Side chains for a minibinder against a DUF2384 domain-containing protein

A tryptophan near the end of the target chain is the landmark of this site on a DUF2384 domain-containing protein. It shares a largely helical surface with a tyrosine, several aliphatic side chains and another tryptophan. Every structure and outcome here is computed, and none comes from a measurement.

Target sequence: MLEFTAEQLERLEKVREDEVIEKLLLEVREHDPAWLAQIGEWPAYRYLKAQRDDAWAFGIKDPEMVELFMRYSLMTPGFQKEPQFIKWMQRPVADSPEQRFRDYDSIMQYLQALAEWPSAK

Starting binder, 92 residues: SSLPEILDKIHKLLIEALKKVPGMDAKLLEREMKKLLKLAKEFMALIDDDPEAKQKAEKDIFDAAVSFLENLFDKDDPNYKKFLKELKKIFQ

Computed backbone of the complex, before any changes:
Amino acid sequence: MLEFTAEQLERLEKVREDEVIEKLLLEVREHDPAWLAQIGEWPAYRYLKAQRDDAWAFGIKDPEMVELFMRYSLMTPGFQKEPQFIKWMQRPVADSPEQRFRDYDSIMQYLQALAEWPSAK
Amino acid sequence: SSLPEILDKIHKLLIEALKKVPGMDAKLLEREMKKLLKLAKEFMALIDDDPEAKQKAEKDIFDAAVSFLENLFDKDDPNYKKFLKELKKIFQ
């Protein structure tokens, strides 16, 4: 059985998380190259890394939910600092941070559907 | 009125508006949106006691509902005018 040190486990997790950042930068490069050119590749990388750290600070560990959090940071910069989000994540319920964020996403999708339904031609 | 009550009234109003559109499956929409409505009301209840957040949420909900009606009806349609009037009553 292979045993990893805490440092080795941290390095493996960092590589996995950096792959998500690279993926998101590729998507930004494809869909909003003007923004990326204005900000710069390295500052955009640092921004996404900071958003990942914020997700971890909220207790969000599931890689899919961390990626979703980072996508929110691209679409709605600063969303995690809004009082309504913080109050939602900090409510005294038994749900996991991942479940709280998943529910937040469902709420935002509901509100978006109100605004855009039935505009889907 | 509280934000959860406003959201209930908005949900019902928009379902009635959908029923005026030929070929729309209002029952499917009601079922799908009802699942999310409970969560949305819990979220709105959290911010209902913060006047600044409440006022912003009321504006965002109103704007979303207007956009919904504009996607269903032309602005000169009697249905649009009717539902917009009812929408405004929800906010006083």

That landmark is Trp117. In the starting model, binder helix 2 runs from it past target Tyr110 and Ile107 to Trp88, while helix 3 lies against target Leu114, Ala115 and Pro118. Each variant makes one replacement in the incumbent, the best design so far, and is compared with it.

Does the Phe43Asp variant gain or lose predicted affinity relative to the starting design?

Result: It loses a great deal of predicted affinity. Binder Phe43, on helix 2, nestles among target Gln84, Trp88, Tyr104, Ile107 and Met108. With aspartate there, no reliable complex emerges, probably because burying a charge in this mostly nonpolar pocket is costly.

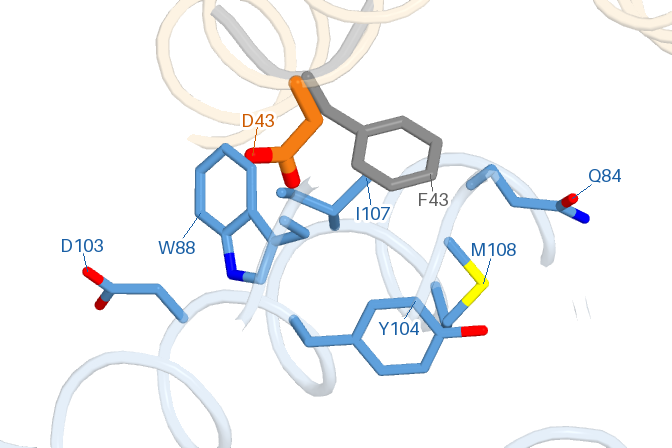
Phe43Asp laid onto the earlier design's pose near target Trp88, Tyr104 and Ile107, with the old side chain gray, the new one orange and target residues blue. These views use one predicted model apiece and draw its polar contacts as dashes; the text follows the consensus of the predictions, so the two can differ.

After Phe43His, does modelled binding go down?

Result: Yes, modelled binding goes down, and the binder's placement is uncertain. Histidine keeps a ring but is more polar than phenylalanine, which may suit target Ile107 and Met108 poorly. The incumbent stands.

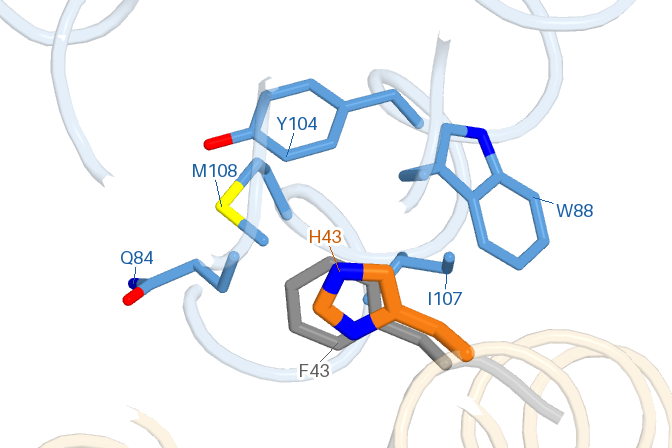
Phe43His with target Gln84, Trp88, Tyr104, Ile107 and Met108.

What is the expected impact of Leu37Trp on binding?

Result: Negligible, most likely, so leucine stays. Binder Leu37, on helix 2, only grazes target Tyr110, and tryptophan finds no lasting partner. Elsewhere, binder Leu28 and Glu32 reach target Trp117 and binder Leu36 meets target Ser106, while binder Met44 leaves target Leu111.

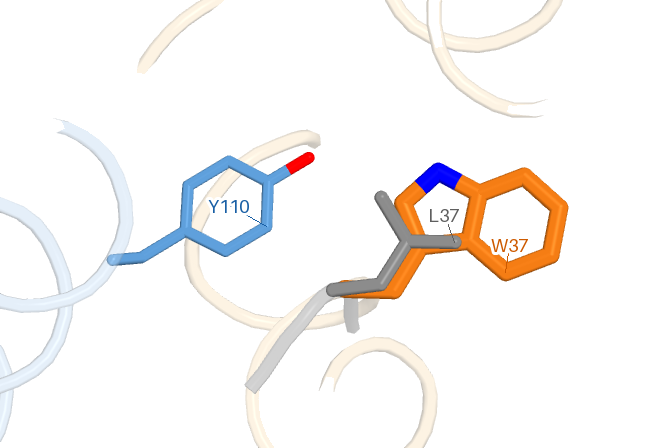
Leu37Trp beside target Tyr110.

Is affinity predicted to rise or fall with Leu39Phe?

Result: It is predicted to fall steeply. Binder Leu39, on helix 2, rests against target Asp103 and Ile107, whereas the variant has no dependable bound arrangement. A rigid ring may be too bulky for this space, and leucine is retained.

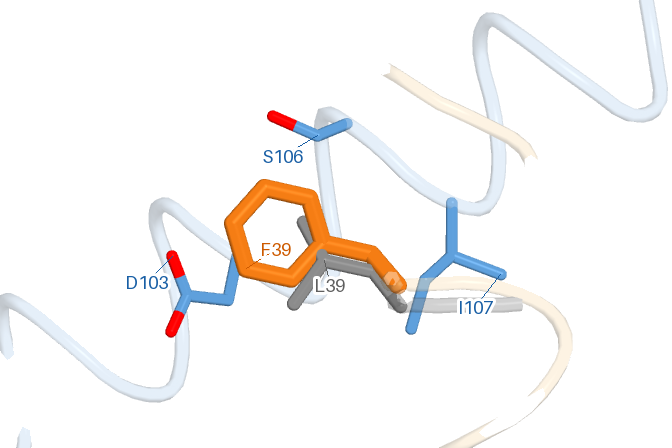
Leu39Phe with target Asp103, Ser106 and Ile107.

Does Glu42Trp weaken computed binding?

Result: Yes, computed binding weakens, and glutamate stays. Binder Glu42, on helix 2, lies against target Trp88; with tryptophan, the docking is uncertain. Glutamate may offer its methylene groups to the target ring while its charge suits nearby target Arg91, a combination that tryptophan lacks.

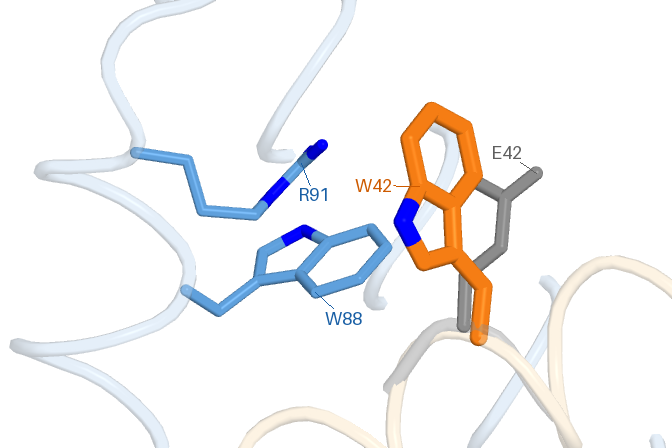
Glu42Trp with target Trp88 and Arg91.

How is Leu36Lys expected to affect binding?

Result: Positively, by prediction, and this variant becomes the incumbent. Binder Leu36, on helix 2, leans on target Tyr110. Lysine keeps that contact and adds a hydrogen bond to target Gln109, while binder Leu37 settles against the same tyrosine. A long hydrocarbon stem with a polar tip plausibly serves both the ring and the amide.

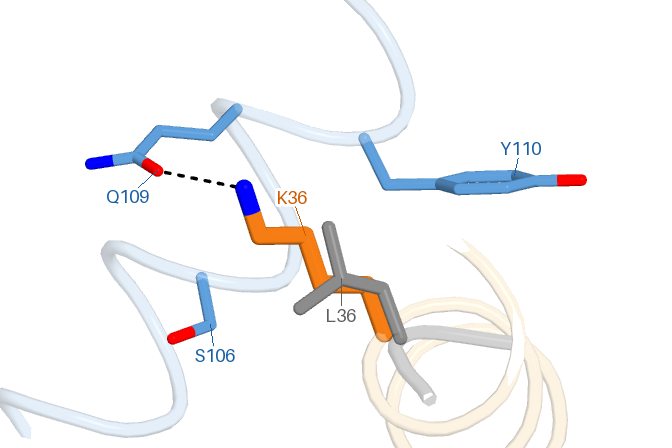
Leu36Lys with target Ser106, Gln109 and Tyr110.

Does Phe68Ile gain or lose predicted affinity against this incumbent?

Result: It loses heavily in predicted affinity and is set aside. Binder Phe68, on helix 3, touches target Leu114 and Trp117, but the variant cannot be placed reliably. Isoleucine is also hydrophobic, so the reach and flat face of the ring are probably what matter.

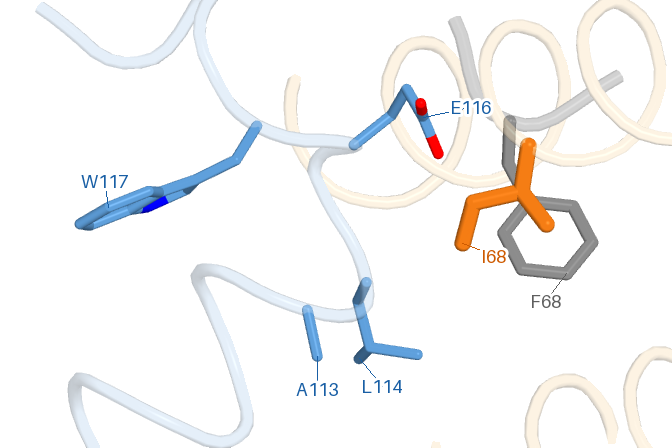
Phe68Ile with target Ala113, Leu114, Glu116 and Trp117.

After Lys36His, does modelled binding decline?

Result: Yes, it declines in the model, so lysine remains. Histidine still meets target Tyr110, but contacts and hydrogen-bonds to target Ser106 and gives up Gln109. The backbone of binder Leu46 also gains a hydrogen bond to target Lys87. These bonds apparently do not make up for lysine's reach or charge.

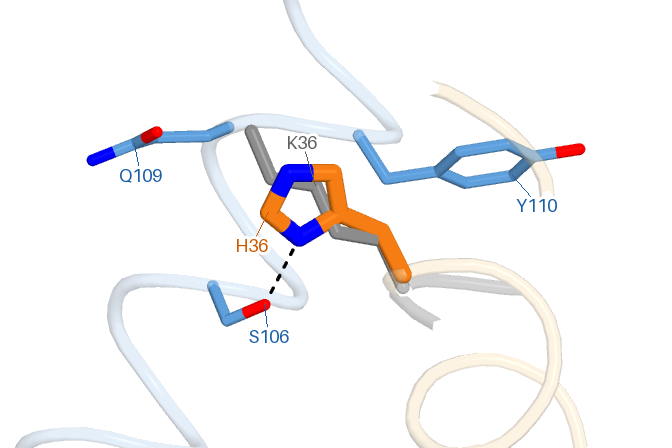
Lys36His with target Ser106, Gln109 and Tyr110.

What effect on binding is predicted for Leu46Lys?

Result: The predicted effect is strongly negative, and leucine stays. Binder Leu46, on helix 2, sits among target Lys87, Trp88 and Arg91. The variant yields no trustworthy complex, plausibly because it brings a positive charge close to positively charged target side chains.

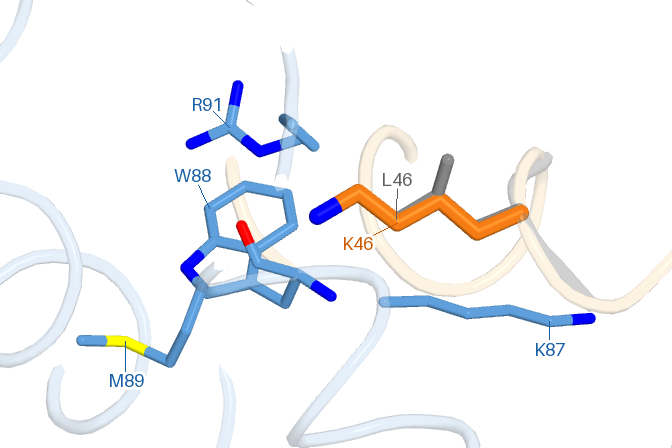
Leu46Lys laid onto the earlier design's pose, with target Lys87, Trp88, Met89 and Arg91.

Does Ser67Phe raise or lower computed affinity?

Result: It lowers computed affinity sharply. Binder Ser67, on helix 3, hydrogen-bonds to the backbone of target Ala115. Phenylalanine touches that alanine but has no hydroxyl to make the bond, and its bulk may hinder a close approach. Serine is kept.

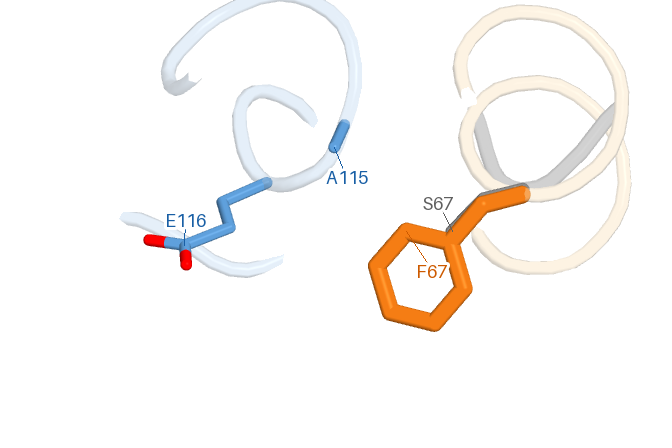
Ser67Phe with target Ala115 and Glu116.

Does predicted binding go down with Leu7Phe?

Result: Yes, predicted binding drops a long way, and the incumbent holds. Binder Leu7, on helix 1, just brushes target Tyr110, whereas phenylalanine engages Tyr110, Leu111 and Leu114. The added contacts do not explain the loss, though the ring might disturb the binder's own helix packing.

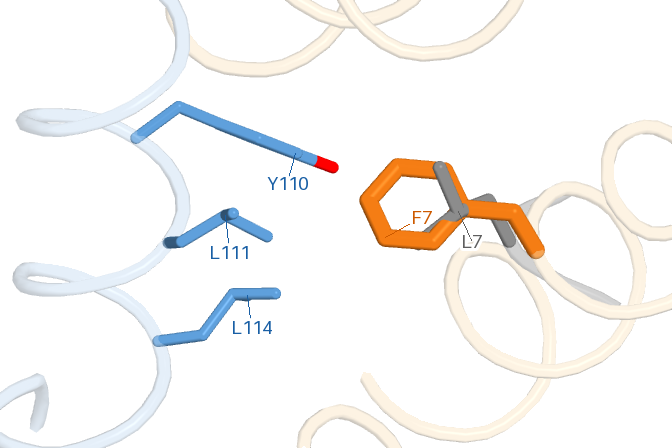
Leu7Phe with target Tyr110, Leu111 and Leu114.

How would you describe the modelled impact of Phe43Leu?

Result: Most likely positive for predicted binding, and the variant becomes the incumbent. Leucine keeps target Gln84, Trp88 and Ile107 while releasing Tyr104 and Met108. Binder Asp50 gains a salt bridge to target Lys87, and binder Leu14 and Asn71 reach target Leu114 and Trp117 respectively, although binder Ala40 leaves target Tyr110. Unlike aspartate and histidine, leucine reduces bulk while staying nonpolar, which may let the helix seat better.

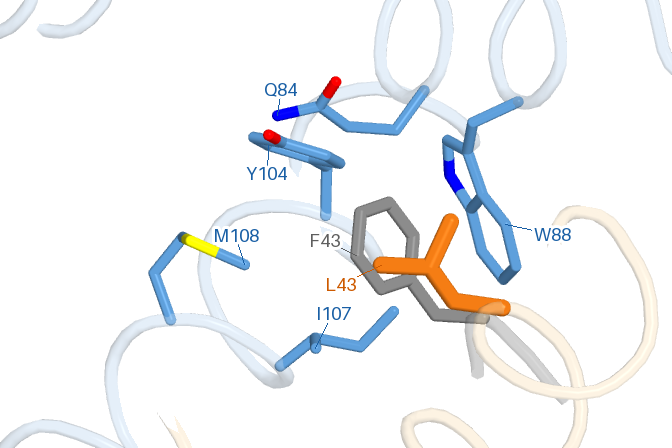
Phe43Leu with target Gln84, Trp88, Tyr104, Ile107 and Met108.

Does the Leu29Phe variant gain or lose predicted affinity?

Result: It gains predicted affinity and is carried forward. Both side chains at this helix 2 position contact target Trp117, but an aromatic ring may fit the indole better. Binder Glu32 and Met33 also join that tryptophan, and binder Leu7 meets target Tyr110. In exchange, binder Leu14, Leu18 and Met24 part from target Leu114, Trp117 and Ala120 respectively.

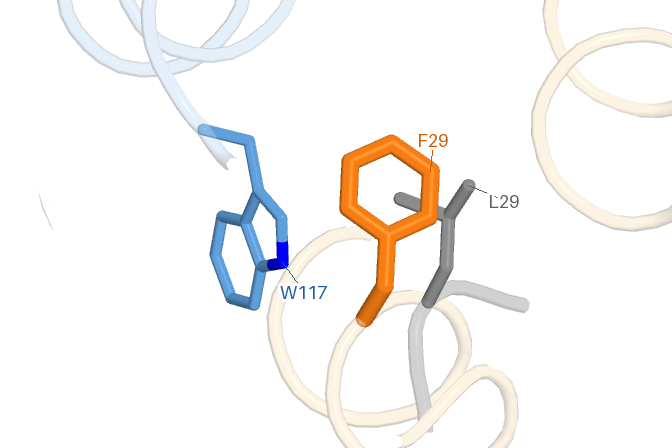
Leu29Phe beside target Trp117.

After Ile47Val, does computed binding fall?

Result: Yes, computed binding falls greatly, so isoleucine stays. Either side chain on helix 2 touches target Gln84, and the losses appear farther away: binder Leu7 leaves target Tyr110, and binder His11 and Lys36 lose their hydrogen bonds to target Tyr110 and Gln109 respectively. Binder Phe29 gains target Leu114. The shorter side chain may shift how the whole binder sits.

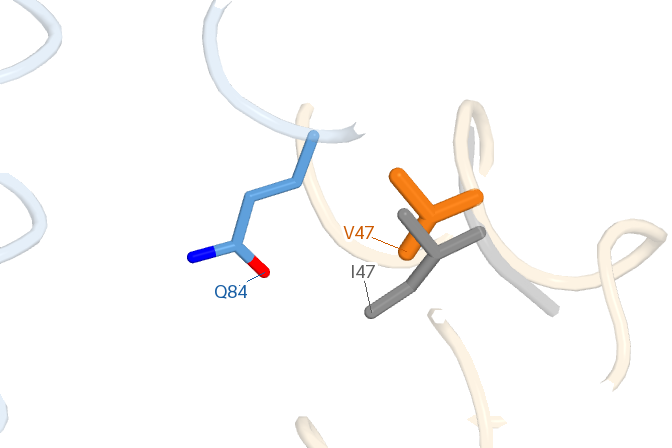
Ile47Val beside target Gln84.

What is the expected impact of Leu37Tyr on binding?

Result: It is expected to be negligible, leaving the incumbent in place. Tyrosine rests on target Tyr110 as leucine does. Binder His11 gains packing against that ring, and binder Leu46 and Asp50 engage target Lys87, the latter through a salt bridge. As with tryptophan here, a larger side chain brings no clear benefit.

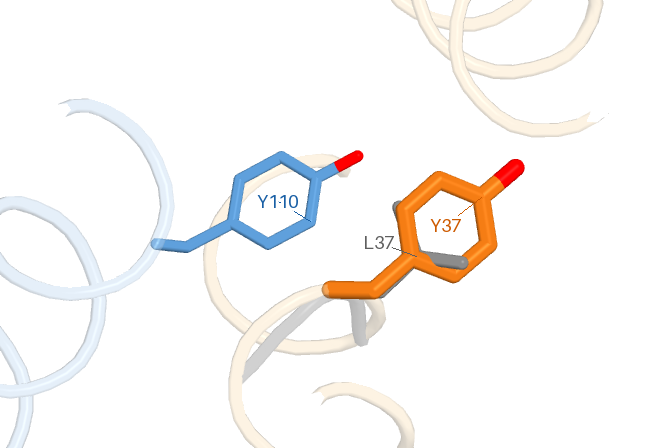
Leu37Tyr beside target Tyr110.

Is Ile47Leu predicted to gain or lose affinity?

Result: Neither gain nor loss is predicted, and isoleucine is retained. Leucine preserves the contact with target Gln84, while target Lys87 picks up binder Leu46 and a salt bridge with binder Asp50. Set beside valine, this suggests that side-chain size matters more here than branching.

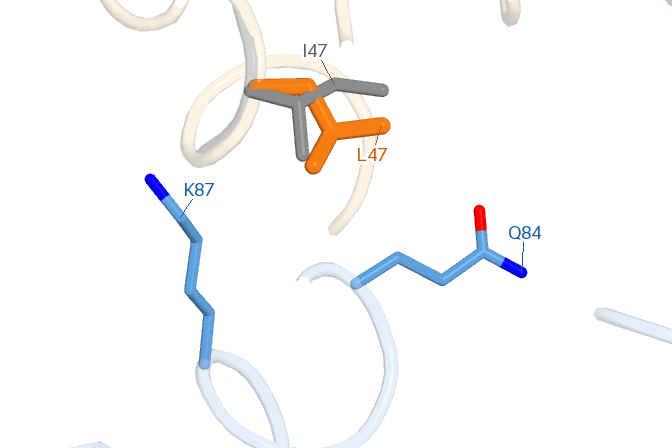
Ile47Leu with target Gln84 and Lys87.

The best design overall is Leu29Phe/Leu36Lys/Phe43Leu. It ranks far above the start in predicted binding, and its interface is modelled with confidence.

Final sequence: SSLPEILDKIHKLLIEALKKVPGMDAKLFEREMKKKLKLAKELMALIDDDPEAKQKAEKDIFDAAVSFLENLFDKDDPNYKKFLKELKKIFQ

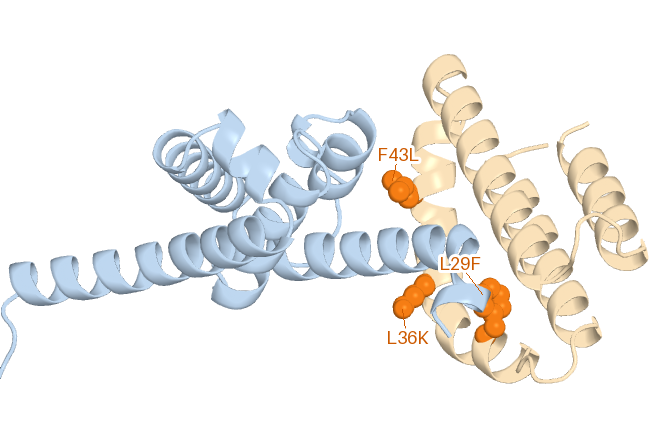
The whole final complex, with the target pale blue, the binder pale orange and the side chains that differ from the start as orange spheres.

Around target Gln84, Trp88 and Ile107, the predictions favor medium-sized aliphatic side chains on binder helix 2: leucine at 39, 43 and 46, and isoleucine or leucine at 47, with glutamate kept at 42. Binder position 36 does best with lysine, which lies along target Tyr110 and reaches Gln109, while position 37 tolerates larger rings without profit. Around target Trp117, the predictions favor phenylalanine at binder positions 29 and 68, together with serine at 67 to hydrogen-bond to the backbone of target Ala115.

On the binder, they disfavor polar or charged side chains at 43, a positive charge at 46, histidine at 36, shortening at 47 and loss of the ring at 68. They also disfavor aromatic bulk at 7, 39, 42 and 67, even where it touches more of the target.